A binder for this site on the YdhG-like domain-containing protein from Bacillota faces a chemically mixed surface. The target's strands and loops place aromatic rings and methionines beside polar side chains and lysines, so a partner must cover nonpolar groups while replacing the hydrogen bonds that polar groups would otherwise make with water.

Target sequence: MSPIEEYIKNAPKNQQEMLNSMYYLLKNELCDANEKISYGMPTFYLDENIVHFAGMKNHLGFYPTPGPIAEFSIQLKDYKTSKGAIQFPYDQKLPEDLIKSIITFRKQEILNGKSSD

Starting minibinder, 71 residues: MSEAERELREQLSKARTLQDLQENTASTREVMVWLAHDAAGELGLDLSDEELREIVAEVGRAARAEYERRQ

In silico complex, binder last:
């Protein structure tokens, strides 16, 4: 069992559906990446961390770094964002196509050596 | 210190793992800042990026000191 699967199994029941949805979306989009728990949260990485996510009380927190958030600010206008973080409320469906676009952009960032702090 | 700020510091402290403390890079520290922004927003705290960075740094120093005392 991966450490991310264990994290999700131990999460509050009301969070598990969205956490699983995010996990399998990322696992498919980042099939070459490794999985770990970093900073107490699910993390996909290769040589460097690609993205993180976590179950917060009222939302799934998605942490693709600040670059993708700036790039997709128009498409993210209906979601609450902060530095490096996007909030996905548990009572809504994940915007899968938008998340895939963010992941594609983040992968290009890493390939171009433009990962930011 | 407010109850919300105490709760933020507790959440950040629980997020610091031994592996993360040993890695201690600029990019890995930024993840804590992102988590701090997200958690503070949920708690209704109106803290600046500078204030959140200071809290993250304080929590990190305390976590390292505790780890070293246990060695």
């Amino acid at each position: 069992m991966s450490p991310i699967e264990e994290y999700i199994k131990n999460a509050p029941k009301n969070q598990q559906e969205m956490l699983n949805s995010m996990y399998y979306l990322l696992k498919n989009e980042l099939c070459d990446a490794n999985e770990k728990i970093s900073y107490g949260m699910p993390t996909f990485y290769l040589d460097e961390n690609i993205v993180h996510f976590a179950g917060m009380k009222n939302h799934l927190g998605f942490y693709p770094t600040p670059g993708p958030i700036a790039e997709f600010s128009i498409q993210l206008k209906d979601y609450k964002t902060s530095k490096g973080a996007i909030q996905f409320p548990y009572d809504q469906k994940l915007p899968e196509d938008l998340i895939k676009s963010i992941i594609t952009f983040r992968k290009q960032e890493i390939l171009n050596g433009k990962s930011s702090d | 210190m407010s109850e919300a700020e105490r709760e933020l510091r507790e959440q950040l402290s629980k997020a610091r793992t031994l592996q993360d403390l040993q890695e201690n890079t600029a990019s890995t520290r930024e993840v804590m800042v992102w988590l701090a922004h997200d958690a503070a927003g949920e708690l209704g705290l109106d803290l600046s990026d500078e204030e959140l960075r200071e809290i993250v740094a304080e929590v990190g120093r305390a976590a390292r000191a505790e780890y070293e005392r246990r060695q």

All structures and binding outcomes here are computed predictions about the interface, untested by experiment. Edits always refer to the binder, and each mutant is built from and compared with the current lead, initially the starting design.

## Mutant 1

T28G removes a threonine that hydrogen-bonds to and lies against target Tyr39. W34Y replaces a tryptophan resting on target Tyr63, Thr65, Pro66, Lys83 and Gly84. Predicted binding is improved, and both edits are kept. Binder Gly28 only grazes target Tyr39, the new tyrosine keeps the tryptophan's partners except Tyr63, and binder His37 gains target Ser82. The smaller residues may let the helix settle better, but neither edit is tested alone.

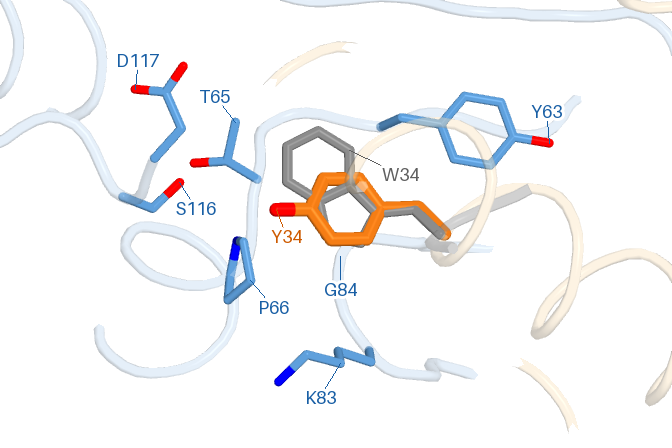
W34Y beside target Tyr63, Thr65, Pro66, Lys83 and Gly84, with the old side chain gray, the new one orange and target residues blue. The close-ups each come from a single predicted structure, whose polar contacts are dashed; the description keeps to bonds found in a majority of the models.

## Mutant 2

A15F, S27R and D38H alter an alanine whose backbone bonds to that of target Gly40, a serine bonded to target Asp117, and an aspartate hydrogen-bonded to target His59, Tyr63 and Gln87. Predicted binding is sharply reduced. The binder can no longer be placed reliably. Disruption of the aspartate's network is a plausible cause, though the other, bulkier replacements may contribute.

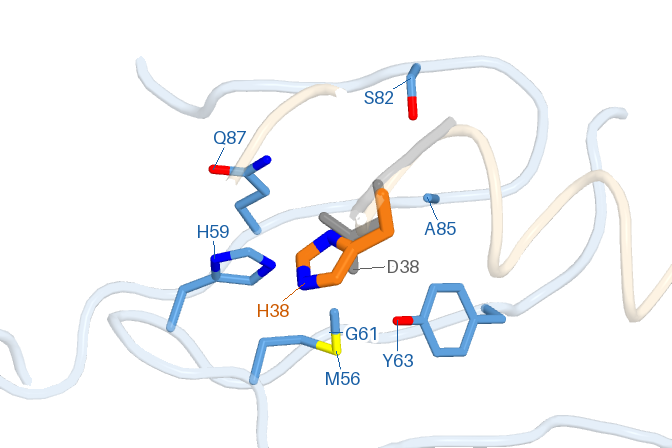
D38H, with the mutant laid onto the earlier pose, near target His59, Tyr63 and Gln87.

## Mutant 3

Q22E and N24E put acids at two loop positions that have no lasting contact with the target. The pair improves predicted binding and enters the current lead. Binder Glu22 remains free, Glu24 brushes target Tyr39, and binder Leu35 gains packing against target Met41 and Tyr63. The benefit may be indirect, since the edited residues' own contacts hardly explain it.

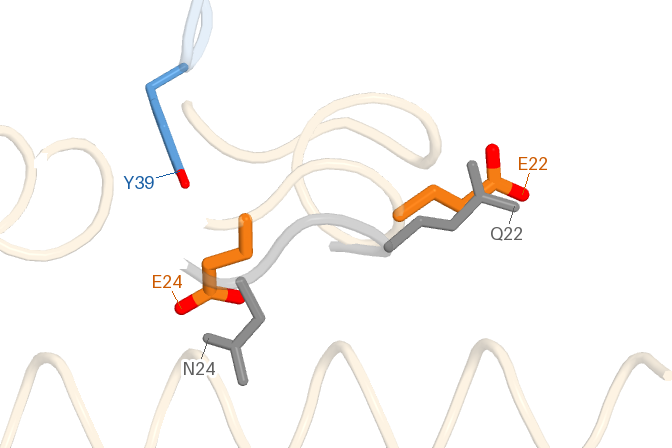
N24E and Q22E, shown with target Tyr39.

## Mutant 4

V31Y enlarges a valine seated against target Tyr39, Met41 and His52. E42Y replaces a glutamate that hydrogen-bonds to target His59 and the backbone of Lys57 and Asn58. A large reduction in predicted binding follows. Binder Tyr31 now meets target Asn49, His52 and Thr65, while binder Tyr42 lies on target Met56 and His59 without the glutamate's bonds. Either the altered packing or the lost bonds could be responsible.

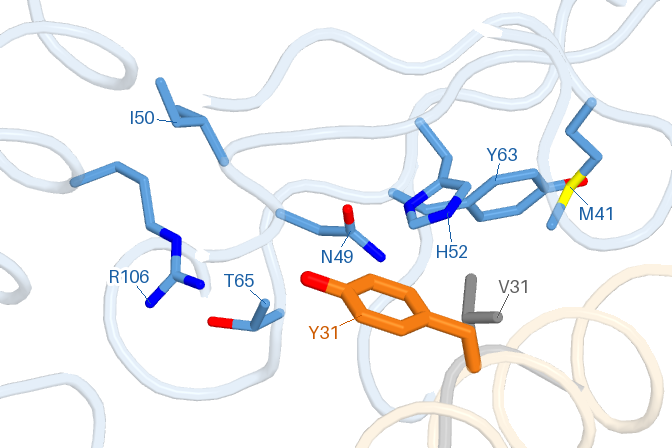
V31Y among target Met41, Asn49, His52, Tyr63 and Thr65.

## Mutant 5

E24D shortens the acid brushing target Tyr39, and E42I makes the residue bonded to target Lys57, Asn58 and His59 nonpolar. Predicted binding is greatly reduced. Binder Asp24 stays marginal, whereas Ile42 retains only packing on target His59. Binder Leu35 also loses target Tyr63. The likelier cause is that an isoleucine side chain cannot hydrogen-bond.

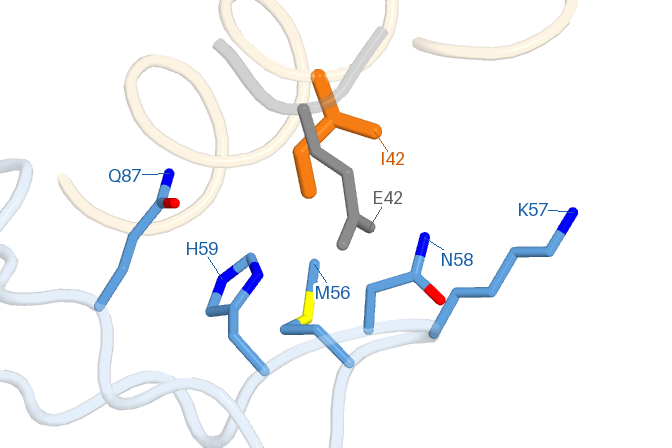
E42I beside target Lys57, Asn58 and His59.

## Mutant 6

A15V enlarges the residue whose backbone pairs with target Gly40, and G28A adds a methyl group where the binder skims target Tyr39. Predicted binding is reduced. The backbone bond survives, binder Ala28 packs against the tyrosine, and binder Asp49 gains a salt bridge to target Lys83. These apparently favorable contacts do not explain the result.

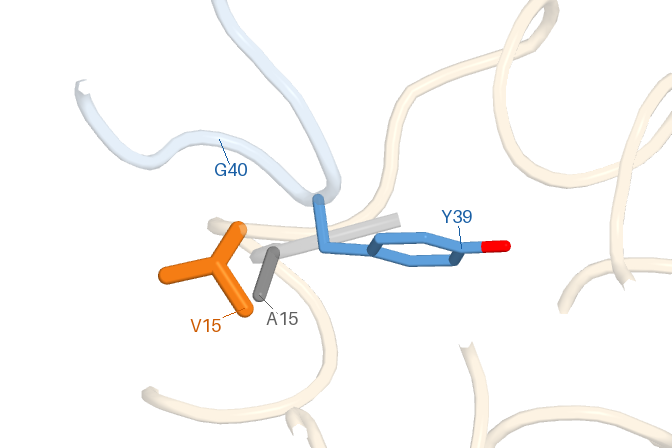
A15V next to target Tyr39 and Gly40.

## Mutant 7

Q11I changes a glutamine in faint contact with target Met56, while E42R reverses the charge facing target Lys57, Asn58 and His59. This mutant has much reduced predicted binding. Neither new residue holds a contact, the binder shifts, and its Tyr34 leaves target Thr65, Pro66 and Gly84. Arginine probably suits this spot poorly, as it cannot replace a hydrogen-bond acceptor and brings positive charge toward a lysine.

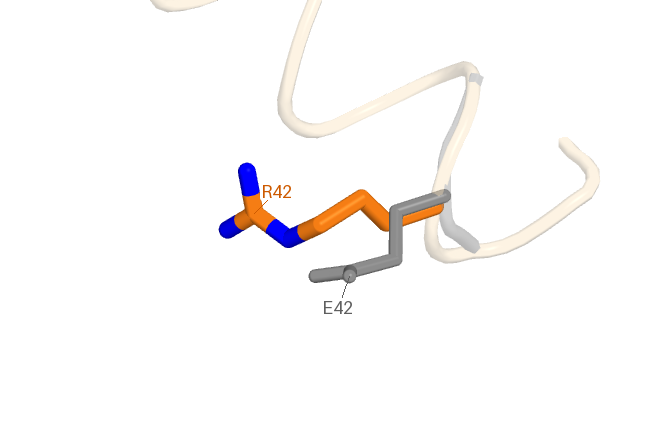
E42R, with the old binder laid onto the new pose and no target residue close enough to draw.

## Mutant 8

E23D shortens a loop residue with no stable partner, M32I replaces a methionine lying on target Tyr39, and D38Q changes the aspartate bonded to target His59, Tyr63 and Gln87. Predicted binding is strongly reduced. Binder Ile32 still meets the tyrosine, but Gln38 trades the aspartate's bonds for packing on target Met56. The pose moves and binder Tyr34 again loses much of its seat, suggesting that the aspartate helps position the helix.

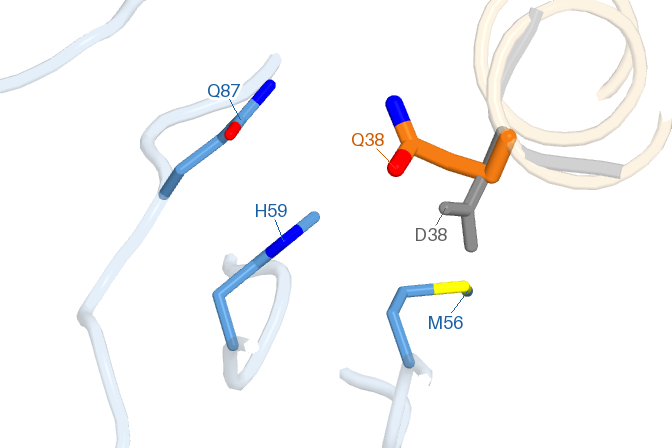
D38Q, with the old binder laid onto the new pose, near target Met56, His59 and Gln87.

## Mutant 9

G41M adds a side chain at a position in the second helix that makes no persistent target contact. Predicted binding is improved, and this mutant becomes the current lead. Binder Met41 reaches target Lys80 and Ser82. As the only edit, it earns the credit. Its flexible chain probably covers unused loop surface, and methionine also favors a helix more than glycine does.

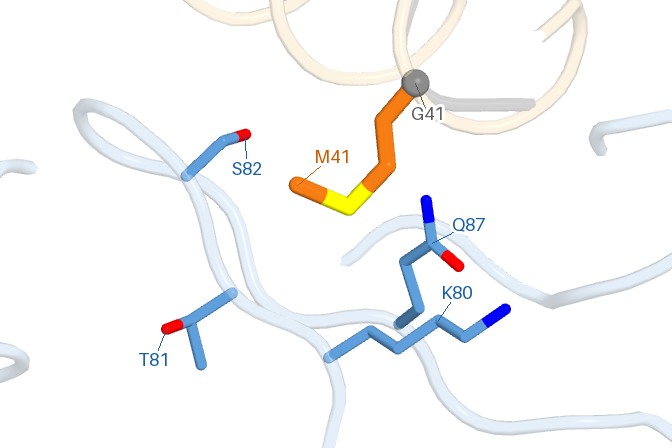
G41M beside target Lys80, Thr81, Ser82 and Gln87.

## Mutant 10

M32I, at the contact with target Tyr39, is now paired with D38E, which lengthens the acid bonded to target His59, Tyr63 and Gln87. The result is greatly reduced predicted binding. Binder Ile32 keeps its partner, but Glu38 loses the hydrogen bond to target Tyr63, and binder Leu35 parts from target Met41 and Tyr63. The extra methylene may spoil the spacing, although the branched isoleucine could also be at fault.

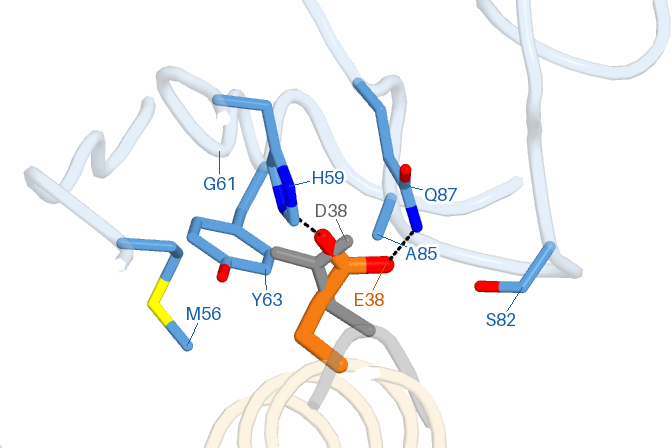
D38E among target His59, Tyr63, Ala85 and Gln87.

## Mutant 11

M32L and M41W replace two binder methionines, the first against target Tyr39 and the second against target Lys80 and Ser82. Together they reduce predicted binding sharply. The leucine stays on Tyr39, the tryptophan meets target Lys80 and Gln87, and binder Glu42 loses packing on target Asn58. A rigid ring may follow the loop less well than methionine, but its effect cannot be separated from the leucine's.

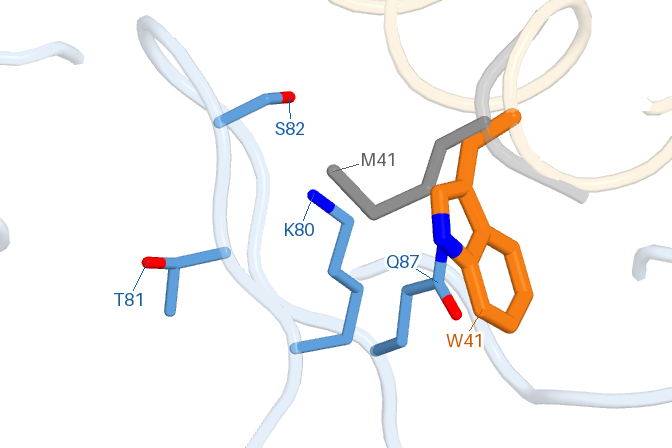
M41W near target Lys80, Thr81, Ser82 and Gln87.

## Mutant 12

E24F and H37L put hydrophobic groups in place of a glutamate grazing target Tyr39 and a histidine resting on target Lys83. Predicted binding is reduced. Binder Phe24 finds no regular partner, and Leu37 contacts target Ser82. Other binder residues lose packing on target Thr65, Lys80 and Lys83, which suggests a looser fit along this side of the site.

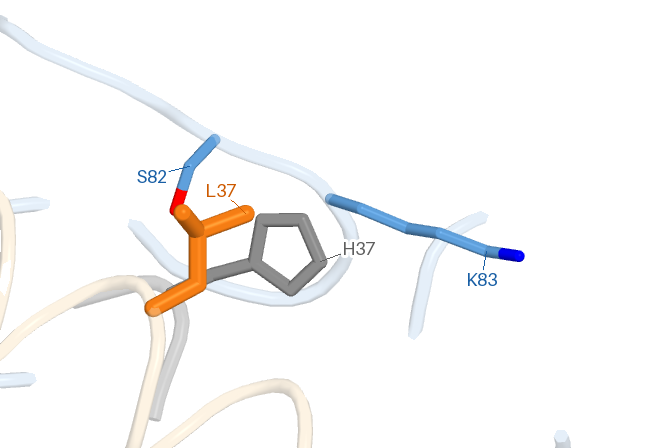
H37L beside target Ser82 and Lys83.

## Mutant 13

T17Q changes a threonine just touching target Gly40, S27A trims a serine against target Asp117, and E42Q neutralizes the glutamate bonded to target Lys57, Asn58 and His59. Predicted binding is improved, and all three edits carry forward. Binder Gln17 and Ala27 have no lasting contacts, while Gln42 still bonds to target His59 and the Asn58 backbone, so a negative charge appears unnecessary there.

Elsewhere, binder Arg16 and Gln19 engage target Tyr39 and binder Leu18 meets target Gly40, as binder Ala15 and Asp20 give up their bonds to that loop's backbone. The gain could arise in either region.

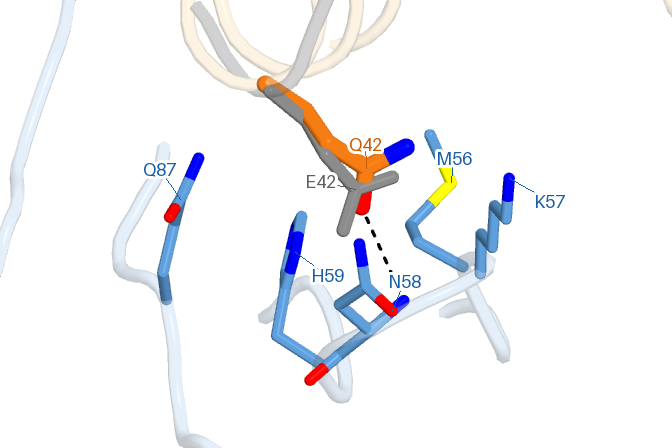
E42Q beside target Lys57, Asn58 and His59.

## Mutant 14

R16Y replaces an arginine on target Tyr39, L35F enlarges a leucine on target Met41 and Met56, and Q42D shortens the residue bonded to target Asn58 and His59. The combination reduces predicted binding. Both aromatic residues keep the old partners, and binder Phe35 adds target Tyr63. Binder Asp42 bonds to target His59 and Gln87 but may be too short to reach the Asn58 backbone. Contacts around target Tyr39 also rearrange, leaving the cause uncertain.

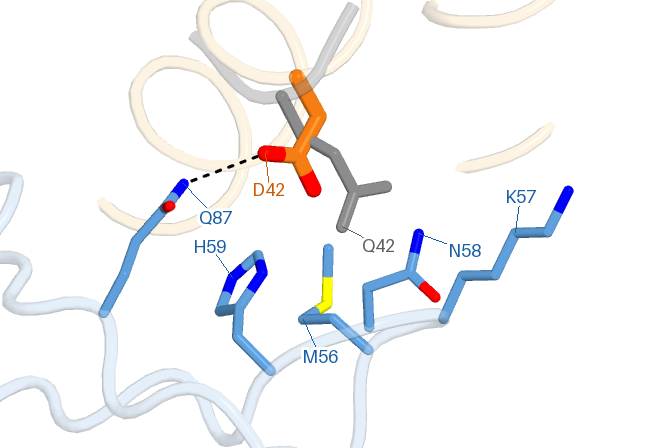
Q42D near target Asn58, His59 and Gln87.

## Mutant 15

Q19W replaces a glutamine that lies against target Tyr39 and bonds to its backbone. A39M extends an alanine that scarcely reaches target Met56. Predicted binding is reduced. Each new side chain packs against the same target residue, but the backbone bond disappears, as does binder Arg16's contact with target Tyr39. The added nonpolar bulk apparently fails to repay such losses.

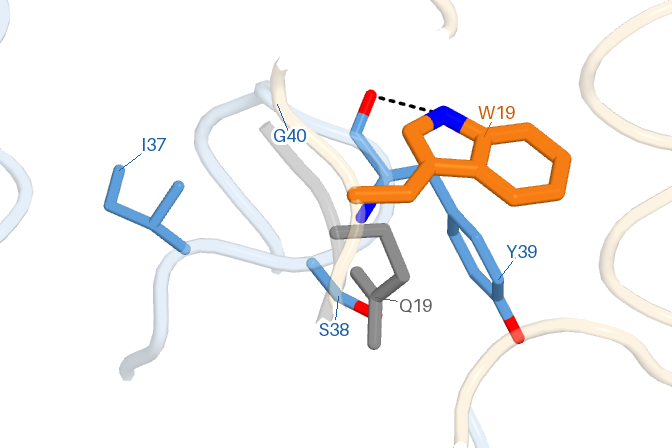
Q19W alongside target Ile37, Ser38, Tyr39 and Gly40.

## Mutant 16

L35K and A39K introduce lysines where leucine covers target Met41 and Met56 and alanine skims Met56. Predicted binding is severely reduced. Binder Lys35 keeps only target Met41, binder Lys39 lies on target Met56, and binder Gln42 loses its bonds to target Asn58 and His59. Drawing charged groups out of water onto this nonpolar patch is probably costly.

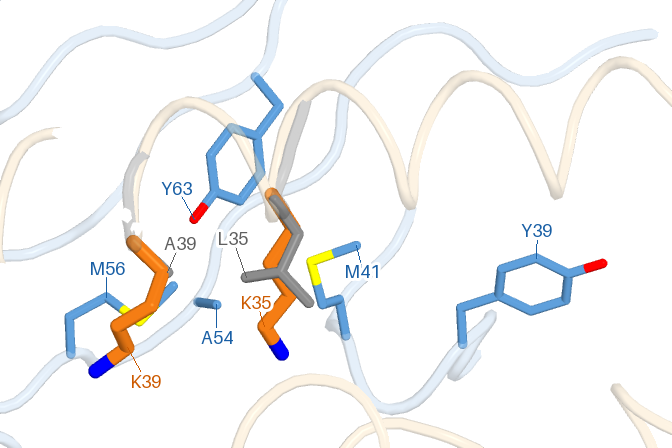
L35K and A39K near target Met41, Met56 and Tyr63.

## Mutant 17

M32L alters the contact with target Tyr39, while V33W and D49Y replace residues that respectively graze and rest against target Lys83. The mutant shows a large reduction in predicted binding. Binder Leu32 keeps its contact, but neither new ring engages the target steadily, and binder Arg16, Leu18 and Gln19 lose interactions with target Tyr39 and Gly40. M32L is shared with mutant 11, which makes it a suspect without isolating it.

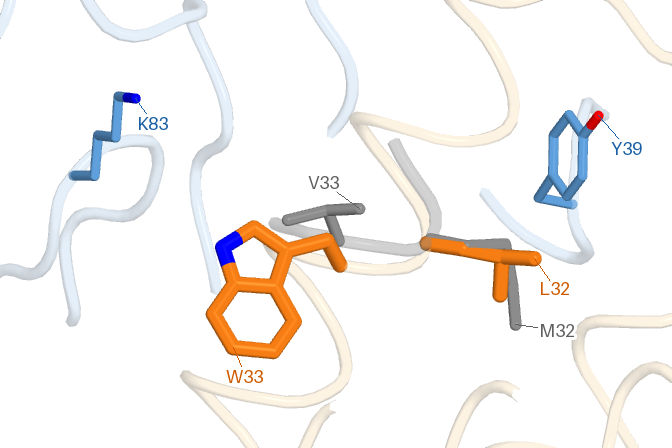
M32L and V33W with target Tyr39 and Lys83.

## Mutant 18

E24Y replaces a glutamate that, in the current lead, hydrogen-bonds to target Tyr39. M41S shrinks the methionine spanning target Lys80, Thr81 and Ser82. Predicted binding is reduced. Binder Tyr24 has no stable contact, and Ser41 exchanges the loop packing for a hydrogen bond to target Gln87. Lost packing would fit the lesson of mutant 9, though the glutamate's bond may matter too.

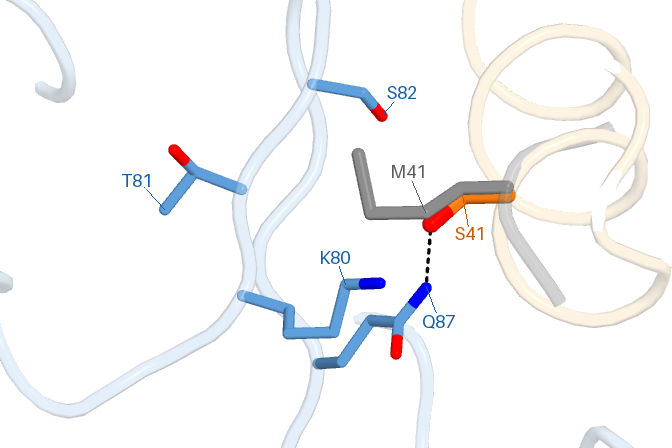
M41S beside target Lys80, Thr81, Ser82 and Gln87.

## Mutant 19

L35K changes the leucine on target Met41 and Met56, D38Q the aspartate bonded to target His59, Tyr63 and Gln87, and R53N an arginine near the similarly charged target Lys83. Predicted binding is greatly reduced, and no dependable bound arrangement emerges. Any relief of charge repulsion is probably outweighed by disturbing the nonpolar patch and the polar network together.

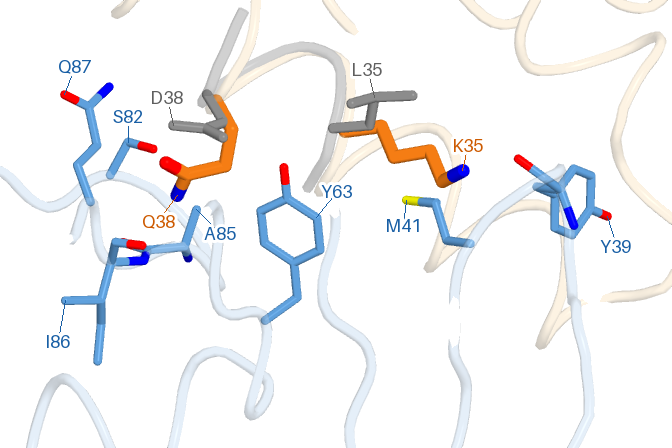
D38Q and L35K, with the mutant laid onto the earlier pose, near target Met41, Tyr63 and Gln87.

## What the predictions favor

Mutant 13 is the best design overall, with predicted binding greatly improved over the start. It carries T17Q, Q22E, N24E, S27A, T28G, W34Y, G41M and E42Q.

Final sequence: MSEAERELREQLSKARQLQDLEEETAAGREVMVYLAHDAAMQLGLDLSDEELREIVAEVGRAARAEYERRQ

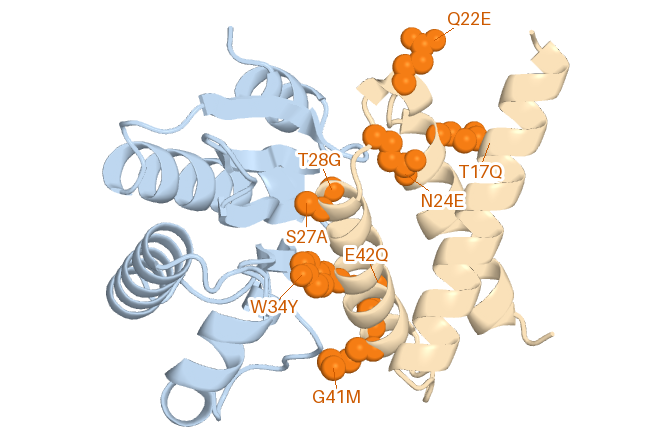
The whole final complex, with the target pale blue, the binder pale orange and side chains that differ from the start as orange spheres.

The binder's second helix carries most of the modelled interface, and the predictions favor polar side chains of the proper reach along it. Binder Asp38 bonds to target His59, Tyr63 and Gln87, while glutamine or glutamate at binder position 42 reaches both target His59 and the Asn58 backbone.

Around these, the favored packing groups are moderate in size. Binder Val31, Met32 and Leu35 together cover target Tyr39, Met41, His52 and Met56. Binder Tyr34 lies over target Tyr63, Thr65, Pro66 and Gly84, and binder His37 and the flexible Met41 follow the target loop from Lys80 to Lys83. Outside this helix, binder Gln19 and Glu24 supply hydrogen bonds to target Tyr39.

The predictions disfavor replacing binder Asp38 or Met32, even conservatively, placing aromatic, aliphatic, positive or shorter side chains at binder position 42, and setting lysines against the target's methionines. Mutants with additional aromatic rings also fare poorly. Only G41M is tested alone, so the other preferences are inferred from combined edits. Together they favor adding flexible packing where the binder has none, while preserving the length and hydrogen bonding of its polar anchors.